Nanobody mutations against an archaeal nucleotidyl transferase domain protein

Let me start with the surface that the binder covers. It is a mixed patch. One side is a helix with greasy side chains and a tyrosine. Beside it lies a small acidic area, and beyond that a pocket lined with aromatic and aliphatic side chains. The target is a polymerase nucleotidyl transferase domain-containing protein from Archaeoglobaceae, and the binder is a nanobody. Everything here, structures and outcomes alike, was computed; no binding was measured.

Target sequence: MRVEAERVVEELSRKLKEEFESRIDLVILFGSYARDEMNEESDMDVLVVGDVTLSEVIDVTYPLSLKYGIYISPIVMSREHFEMLRAEETGFIKNVLSEGVTVYARV
Starting nanobody: QVQLVESGGGLVQAGGSLRLSCGASGTPLEPISTGWYRQASGKQRELVASIYDGDIKVYADSVKGRFTISRDNAKNTVYLQMNSLKPEDTAVYYCKARYLNDDGARSYWGQGTQVTVSS

Predicted structure:
Amino acid sequence: MRVEAERVVEELSRKLKEEFESRIDLVILFGSYARDEMNEESDMDVLVVGDVTLSEVIDVTYPLSLKYGIYISPIVMSREHFEMLRAEETGFIKNVLSEGVTVYARV
Amino acid sequence: QVQLVESGGGLVQAGGSLRLSCGASGTPLEPISTGWYRQASGKQRELVASIYDGDIKVYADSVKGRFTISRDNAKNTVYLQMNSLKPEDTAVYYCKARYLNDDGARSYWGQGTQVTVSS
Repeated sequence: MRVEAERVVEELSRKLKEEFESRIDLVILFGSYARDEMNEESDMDVLVVGDVTLSEVIDVTYPLSLKYGIYISPIVMSREHFEMLRAEETGFIKNVLSEGVTVYARV
Repeated sequence: QVQLVESGGGLVQAGGSLRLSCGASGTPLEPISTGWYRQASGKQRELVASIYDGDIKVYADSVKGRFTISRDNAKNTVYLQMNSLKPEDTAVYYCKARYLNDDGARSYWGQGTQVTVSS
């Protein structure tokens, strides 16, 4: 399970970068993956921050979900929305930033 | 505490139609996604269709053009309209909903409803 999950993460990060390049600012895995609690029934939760739509991101994540049998559950937001939520220290963003595993960040 | 109840399964002849319903209770929250999965005897469970916030919909290739996922937020219900049914669509159909809270996302599953398509 963990080896397969790490393969999913590597390919997901690469495909998101290939498809969207500079349109993506940040990709963070959170939830059970980040807590090292994944099992065969777990989904892979991912936050994608950038100038992309949920539909565009799903076009990348869905084929990977089929290939690996691990459902990837994306949350997508703009940089502006992310920074607003971070400045407000909302519970969700605070948790993602404290526990999440950053797999891609544009400097 | 979230409970999902599927309904609408049954026996139908090939070429027929069924409409599955997944009702959610036990939370005031709306899910970030709701999906239908199916498991045929002796096979692994597979995604059939999902609906996300903003009415974004995803379908397995095997059902595109025949199945339609939709939702009625006022009733906290997600539907799967299944047209042009084939014997290979025979399976137990499960509803799964995912909710976002402060400690991440949680999935809840229904108990399943049997769909049997006779030739």

Both chains are numbered sequentially as shown, not by an antibody scheme. In the starting model, the nanobody's Leu47, Tyr52, Ile56 and Val58 lay along the target helix carrying Leu54, Ile58 and Tyr62. Its third CDR loop covered the rest: Lys96 and Arg98 faced the target's Asp43 and Asp45, while Leu100 sat against Ile75 and Phe92. Each trial changed the running best, which at first was this starting design.

1. Looked at Gly104→Thr first, in the third CDR loop. Predicted call: reduces binding, so the running best stayed. Gly104 had only grazed the target's Phe30 and Asn95. The threonine variant could not be placed with confidence, so its contacts are unknown. A plausible reason is size: glycine has no side chain, and there may have been little room for one.

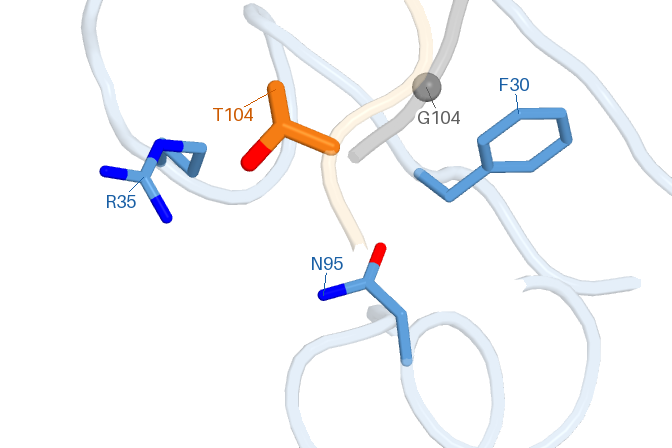
Close-up of Gly104→Thr, with the old side chain in gray, the new one in orange, and the target's Phe30, Arg35 and Asn95 in blue. Each close-up shows one of several predicted models, with close polar atoms joined by dashes; only those that persist from model to model count as bonds in the text.

2. The interaction between the target and the Ile32→His variant was predicted to suffer, and the mutation was dropped. Ile32, in the first CDR loop, had lightly touched the target's Ser73 and Ile75. No reliable position emerged for the histidine. It is more polar than isoleucine, which probably suited the neighboring Ile75 less well.

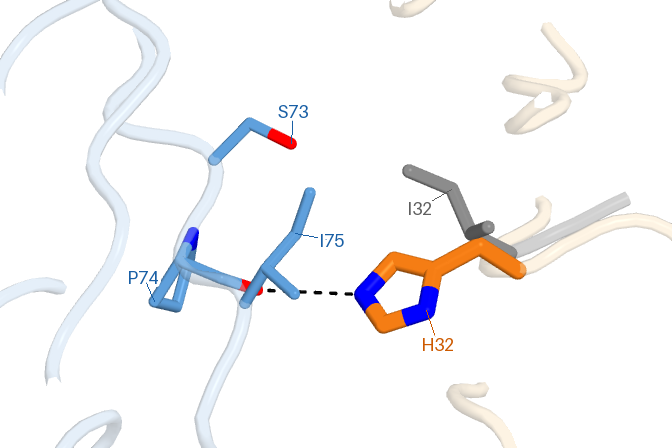
Close-up of Ile32→His near the target's Ser73, Pro74 and Ile75.

3. Due to Val58→Phe, the interaction was undermined, according to the prediction, and the running best was unchanged. Val58, in the second CDR loop, had rested against the target's Tyr62. The model was unsure where the phenylalanine variant sat. Another aromatic ring beside a tyrosine sounds attractive, but the added bulk may have been hard to fit.

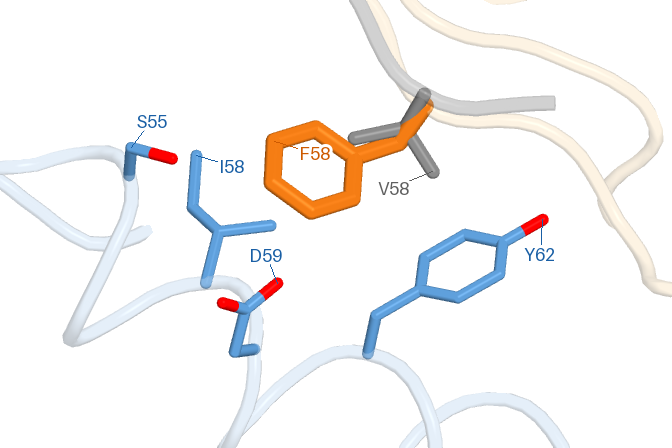
Close-up of Val58→Phe, with the target's Ser55, Ile58, Asp59 and Tyr62.

4. Predicted effect on affinity, Leu100→Arg: detrimental. The running best kept its leucine. Leu100, in the third CDR loop, had nestled against the target's Ile75 and Phe92. The arginine variant gave no trustworthy arrangement to compare. Placing a charged side chain where a greasy one had been buried against greasy neighbors is the likely problem.

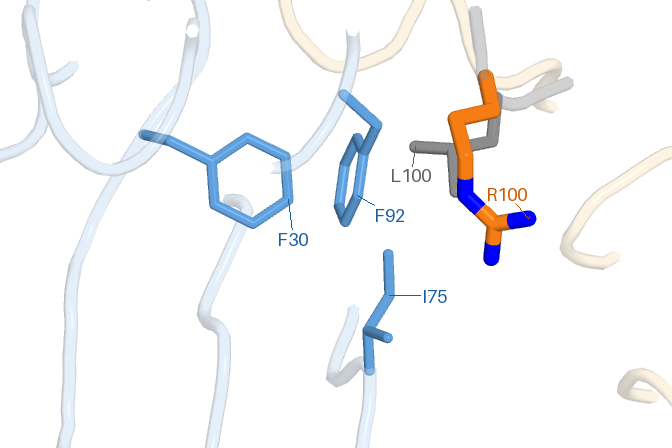
Close-up of Leu100→Arg, with the target's Phe30, Ile75 and Phe92.

5. Looked at Lys96→Arg next. Predicted call: reduces binding, and the lysine stayed. Lys96 had formed a salt bridge with the target's Asp43. Arginine carries the same positive charge, so charge alone cannot account for the result. Because the variant's placement was uncertain, the contacts do not explain it either.

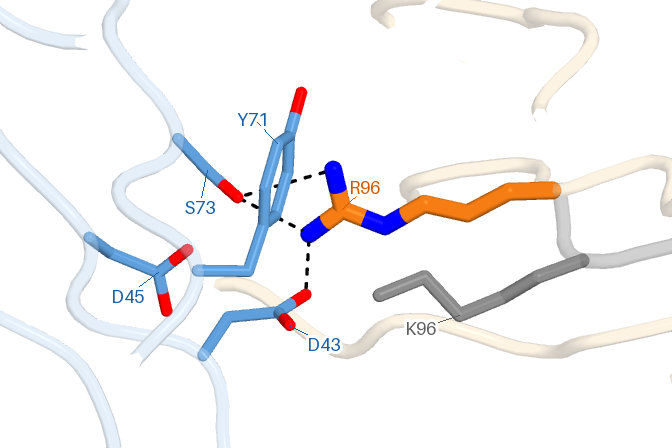
Close-up of Lys96→Arg, with the target's Asp43, Asp45, Tyr71 and Ser73.

6. The interaction between the target and the Ser107→Asp variant was also predicted to suffer, and the running best stood. Ser107, late in the third CDR loop, had hydrogen-bonded to the target's Asp43. The new interface was not confidently resolved. Still, aspartate brings a negative charge toward a negative residue, and repulsion is a reasonable inference.

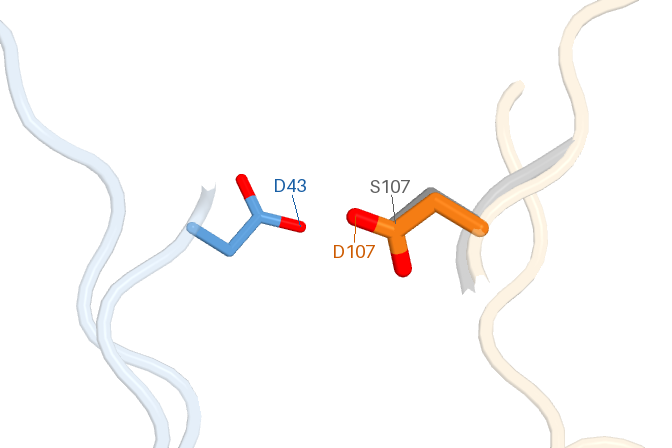
Close-up of Ser107→Asp near the target's Asp43, with the variant laid onto the earlier design's pose.

7. Due to Ala105→Pro, the interaction was strongly reinforced in the prediction, and this variant became the new running best. Ala105 had only brushed the target's Phe30 and Asp45. Pro105 packed against Phe30, Ile75 and Phe92, so its larger nonpolar surface probably helped. The surrounding loop shifted too. The backbones of the nanobody's Asp102 and Asp103 gained hydrogen bonds to Phe92 and Asn95, while Asp103 gave up one to Arg35 and Arg98 lost one to Ser73.

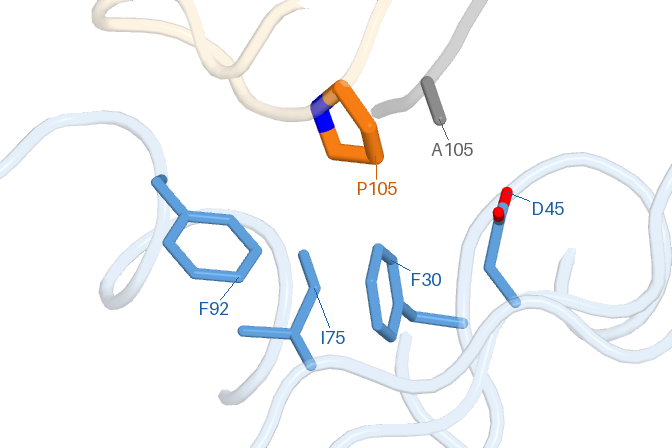
Close-up of Ala105→Pro, with the target's Phe30, Asp45, Ile75 and Phe92.

8. Predicted effect on affinity, Tyr52→Asn: strongly detrimental. The running best, now carrying Pro105, was kept. Tyr52, in the second CDR loop, had lain against the target's Ile58. The asparagine variant had no dependable placement. Asparagine is smaller, more polar and lacks the ring, so it likely offered the greasy helix much less.

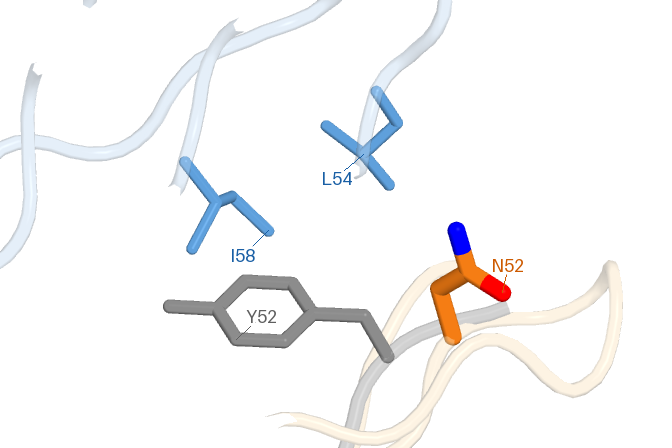
Close-up of Tyr52→Asn, with the target's Leu54 and Ile58.

9. Looked at Ile32→Phe, a return to the first CDR loop. Predicted call: reduces binding, so Ile32 remained. The isoleucine had lightly touched the target's Ile75; the phenylalanine made an equally slight contact with Ser73 instead. Nearby, Arg98 regained a hydrogen bond to Ser73, but Pro105 came away from Ile75. The larger ring may simply have fitted poorly, though the contacts do not settle it.

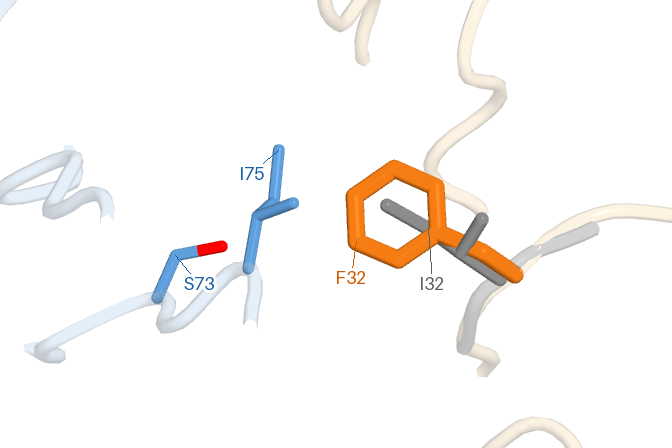
Close-up of Ile32→Phe, with the target's Ser73 and Ile75.

10. The interaction between the target and the Val58→Trp variant was predicted to suffer badly, and the valine stayed. On paper, Trp58 did more: it kept the packing on the target's Tyr62, added Ile58 and hydrogen-bonded to Asp59. Meanwhile, the nanobody's Tyr59 and Ala60 lost their backbone hydrogen bonds to Tyr62, and Pro105 left Ile75. The bulk of tryptophan was probably a poor fit, whatever contacts it gained.

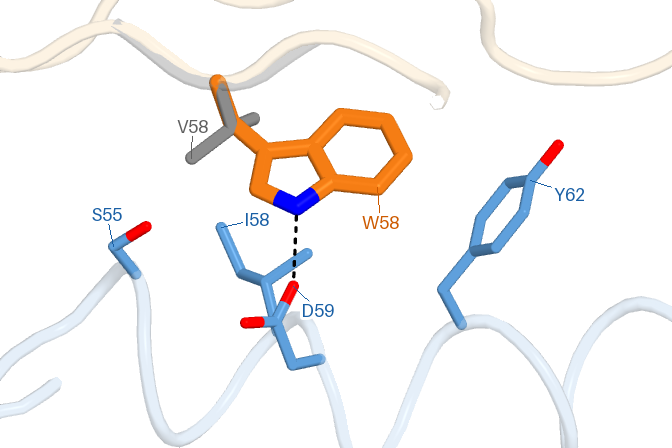
Close-up of Val58→Trp, with the old binder laid onto the new pose and the target's Ser55, Ile58, Asp59 and Tyr62 shown.

11. Due to Ile32→Val/Asp53→Asn, the interaction was severely undermined by prediction, and neither mutation was carried forward. Val32 held no lasting contact with the target, while Asn53 grazed Leu54 much as Asp53 had. Farther away, the backbones of Asp102 and Asp103 lost their hydrogen bonds to the target's Phe92 and Asn95, which may have contributed. The trial cannot say which mutation was responsible.

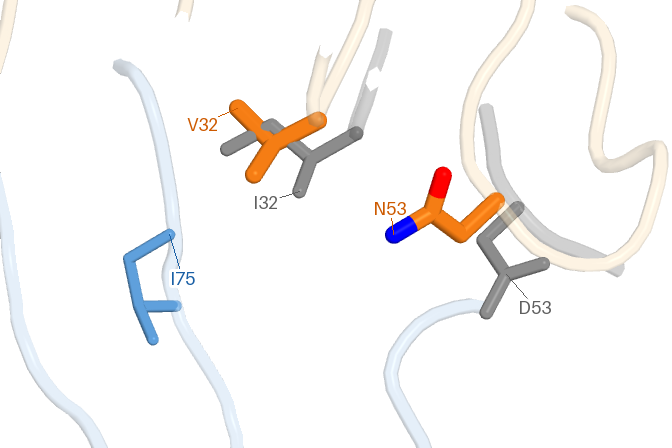
Close-up of Ile32→Val/Asp53→Asn, with the target's Ile75.

12. Predicted effect on affinity, Ile56→Thr: detrimental. The running best kept Ile56, which had packed against the target's Leu54, Ser55 and Ile58 from the second CDR loop. Thr56 held on to Ser55 and Ile58 but lost Leu54. Threonine is more polar, so a weaker greasy contact is the likely reason. Tyr52 moved onto Leu54, and that apparently did not make up for it.

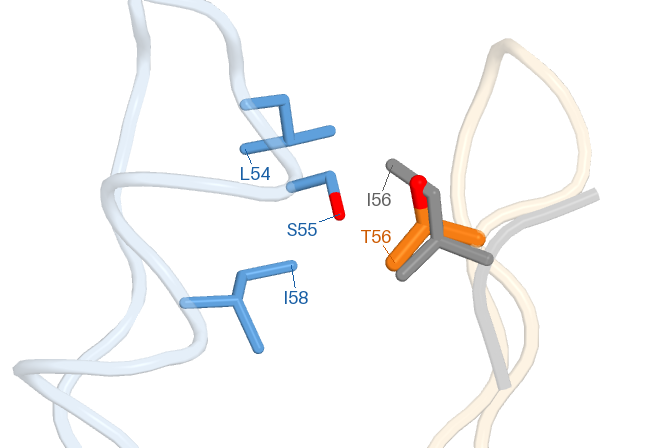
Close-up of Ile56→Thr, with the target's Leu54, Ser55 and Ile58.

13. Looked at Arg98→Met in the third CDR loop. Predicted call: strongly reduces binding, so the arginine remained. Arg98 had formed salt bridges with the target's Asp43 and Asp45 and lain against Ser73. The methionine variant's position was unclear, but methionine has no charge and cannot form those salt bridges. Their loss is the natural explanation.

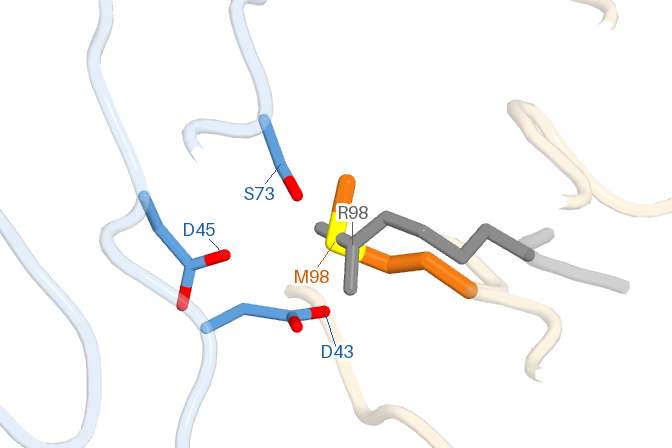
Close-up of Arg98→Met, with the target's Asp43, Asp45 and Ser73.

14. The interaction between the target and the Ile32→Leu/Arg106→Glu variant was predicted to benefit, and both mutations entered the running best. Leu32 brushed the target's Ile75 just as Ile32 had. At position 106, neither the old arginine nor the new glutamate held a stable contact with the target. The contacts therefore do not explain the gain, and nothing separates the two contributions.

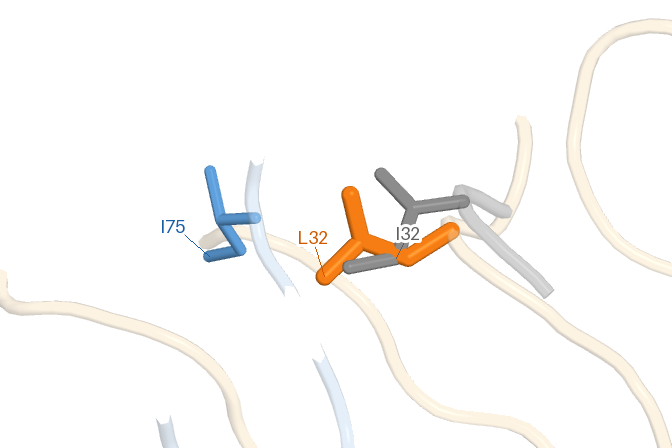
Close-up of Ile32→Leu, with the target's Ile75.

15. Due to Leu100→Phe/Asp103→Leu, the interaction was undermined in the prediction, and both mutations were set aside. Phe100 kept the contact with the target's Phe92 and added Ile75. Leu103 packed on Gly91, but the backbone hydrogen bond from position 103 to Asn95 disappeared. That loss may have mattered, although the pair cannot be untangled.

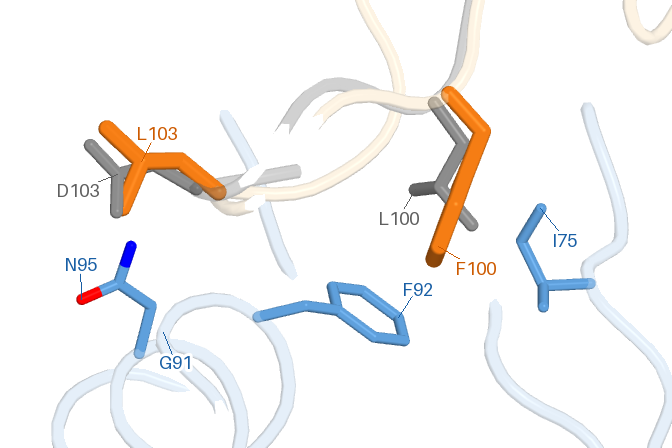
Close-up of Leu100→Phe/Asp103→Leu, with the target's Ile75, Gly91, Phe92 and Asn95.

16. Predicted effect on affinity, Leu100→Ile/Asp102→Asn: strongly detrimental. The running best was retained. Ile100 touched both Ile75 and Phe92 on the target. The backbone at position 102 exchanged its hydrogen bond with Phe92 for one to Asn95, and Pro105 moved off Ile75 and Phe92 toward Asp45. With so many shifts at once, the contacts single out no cause.

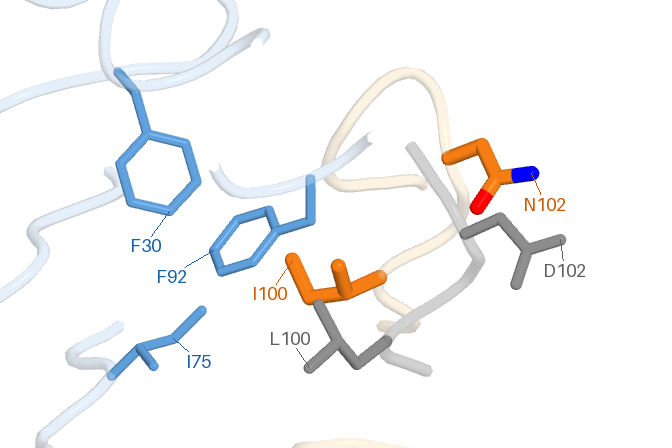
Close-up of Leu100→Ile/Asp102→Asn, with the target's Phe30, Ile75 and Phe92.

17. Looked at Lys96→Tyr/Pro105→Tyr. Predicted call: strongly reduces binding, and both original residues stayed. Lys96 had its salt bridge with the target's Asp43, and Pro105 sat among Phe30, Ile75 and Phe92. Neither tyrosine could be located confidently. Tyr96 lacks the positive charge that the salt bridge needs, a likely part of the loss, but the share due to Tyr105 is unknown.

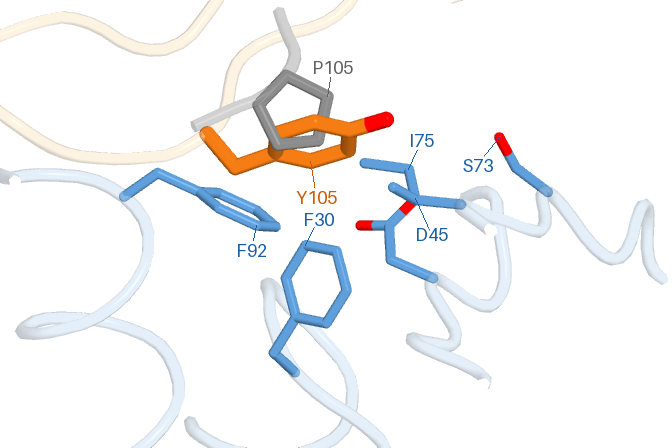
Close-up of Pro105→Tyr, with the target's Phe30, Asp45, Ser73, Ile75 and Phe92.

18. The interaction between the target and the Val58→Ala variant was predicted to benefit, and Ala58 joined the running best. Ala58 still packed on the target's Tyr62 and gained a backbone hydrogen bond to it, as did Ser50. Ser33 picked up a hydrogen bond to Tyr71, and Leu47 reached Leu66. Tyr59 and Ala60 lost their backbone bonds to Tyr62, as they had with Trp58, so that loss alone does not decide the outcome. The smaller side chain probably fitted better.

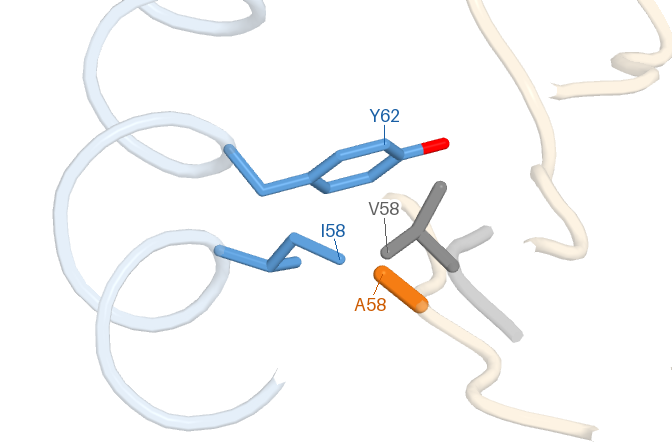
Close-up of Val58→Ala, with the target's Ile58 and Tyr62.

The last running best is therefore the overall best. It carries Ile32→Leu, Val58→Ala, Ala105→Pro and Arg106→Glu, and was predicted to bind far better than the starting design.

Final nanobody: QVQLVESGGGLVQAGGSLRLSCGASGTPLEPLSTGWYRQASGKQRELVASIYDGDIKAYADSVKGRFTISRDNAKNTVYLQMNSLKPEDTAVYYCKARYLNDDGPESYWGQGTQVTVSS

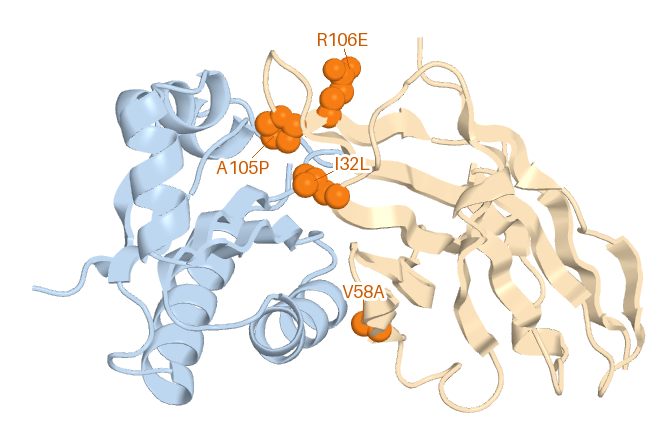
The whole final complex, with the target in pale blue, the binder in pale orange, and the side chains that differ from the start as orange spheres.

So what does this target want from a binder? Along its helix, the predictions favor greasy contact without excess bulk. Tyr52 and Ile56 looked worth keeping, since more polar replacements fared worse. Position 58, beside the target's Tyr62, favored small alanine over valine, while phenylalanine and tryptophan both lost ground.

At the acidic patch, the predictions favor Arg98 for its salt bridges with Asp43 and Asp45, and Lys96 opposite Asp43. Arginine did not substitute well for that lysine, so positive charge alone is not enough. Ser107 is best left alone; a negative side chain there should be avoided.

Around Phe30, Ile75 and Phe92, proline was favored over alanine at position 105. Leucine remained the choice at position 100: arginine did worse by itself, while phenylalanine and isoleucine were tried only alongside other mutations. Gly104 also looked better without a side chain.

Some lessons stay open. Leu32 arrived together with Glu106, so the credit cannot be divided, although histidine and phenylalanine at position 32 each did worse alone. Asp102 and Asp103 were changed only in pairs, so keeping them is the cautious reading. And all of this is what the predictions favor; whether any of these nanobodies truly binds remains unknown.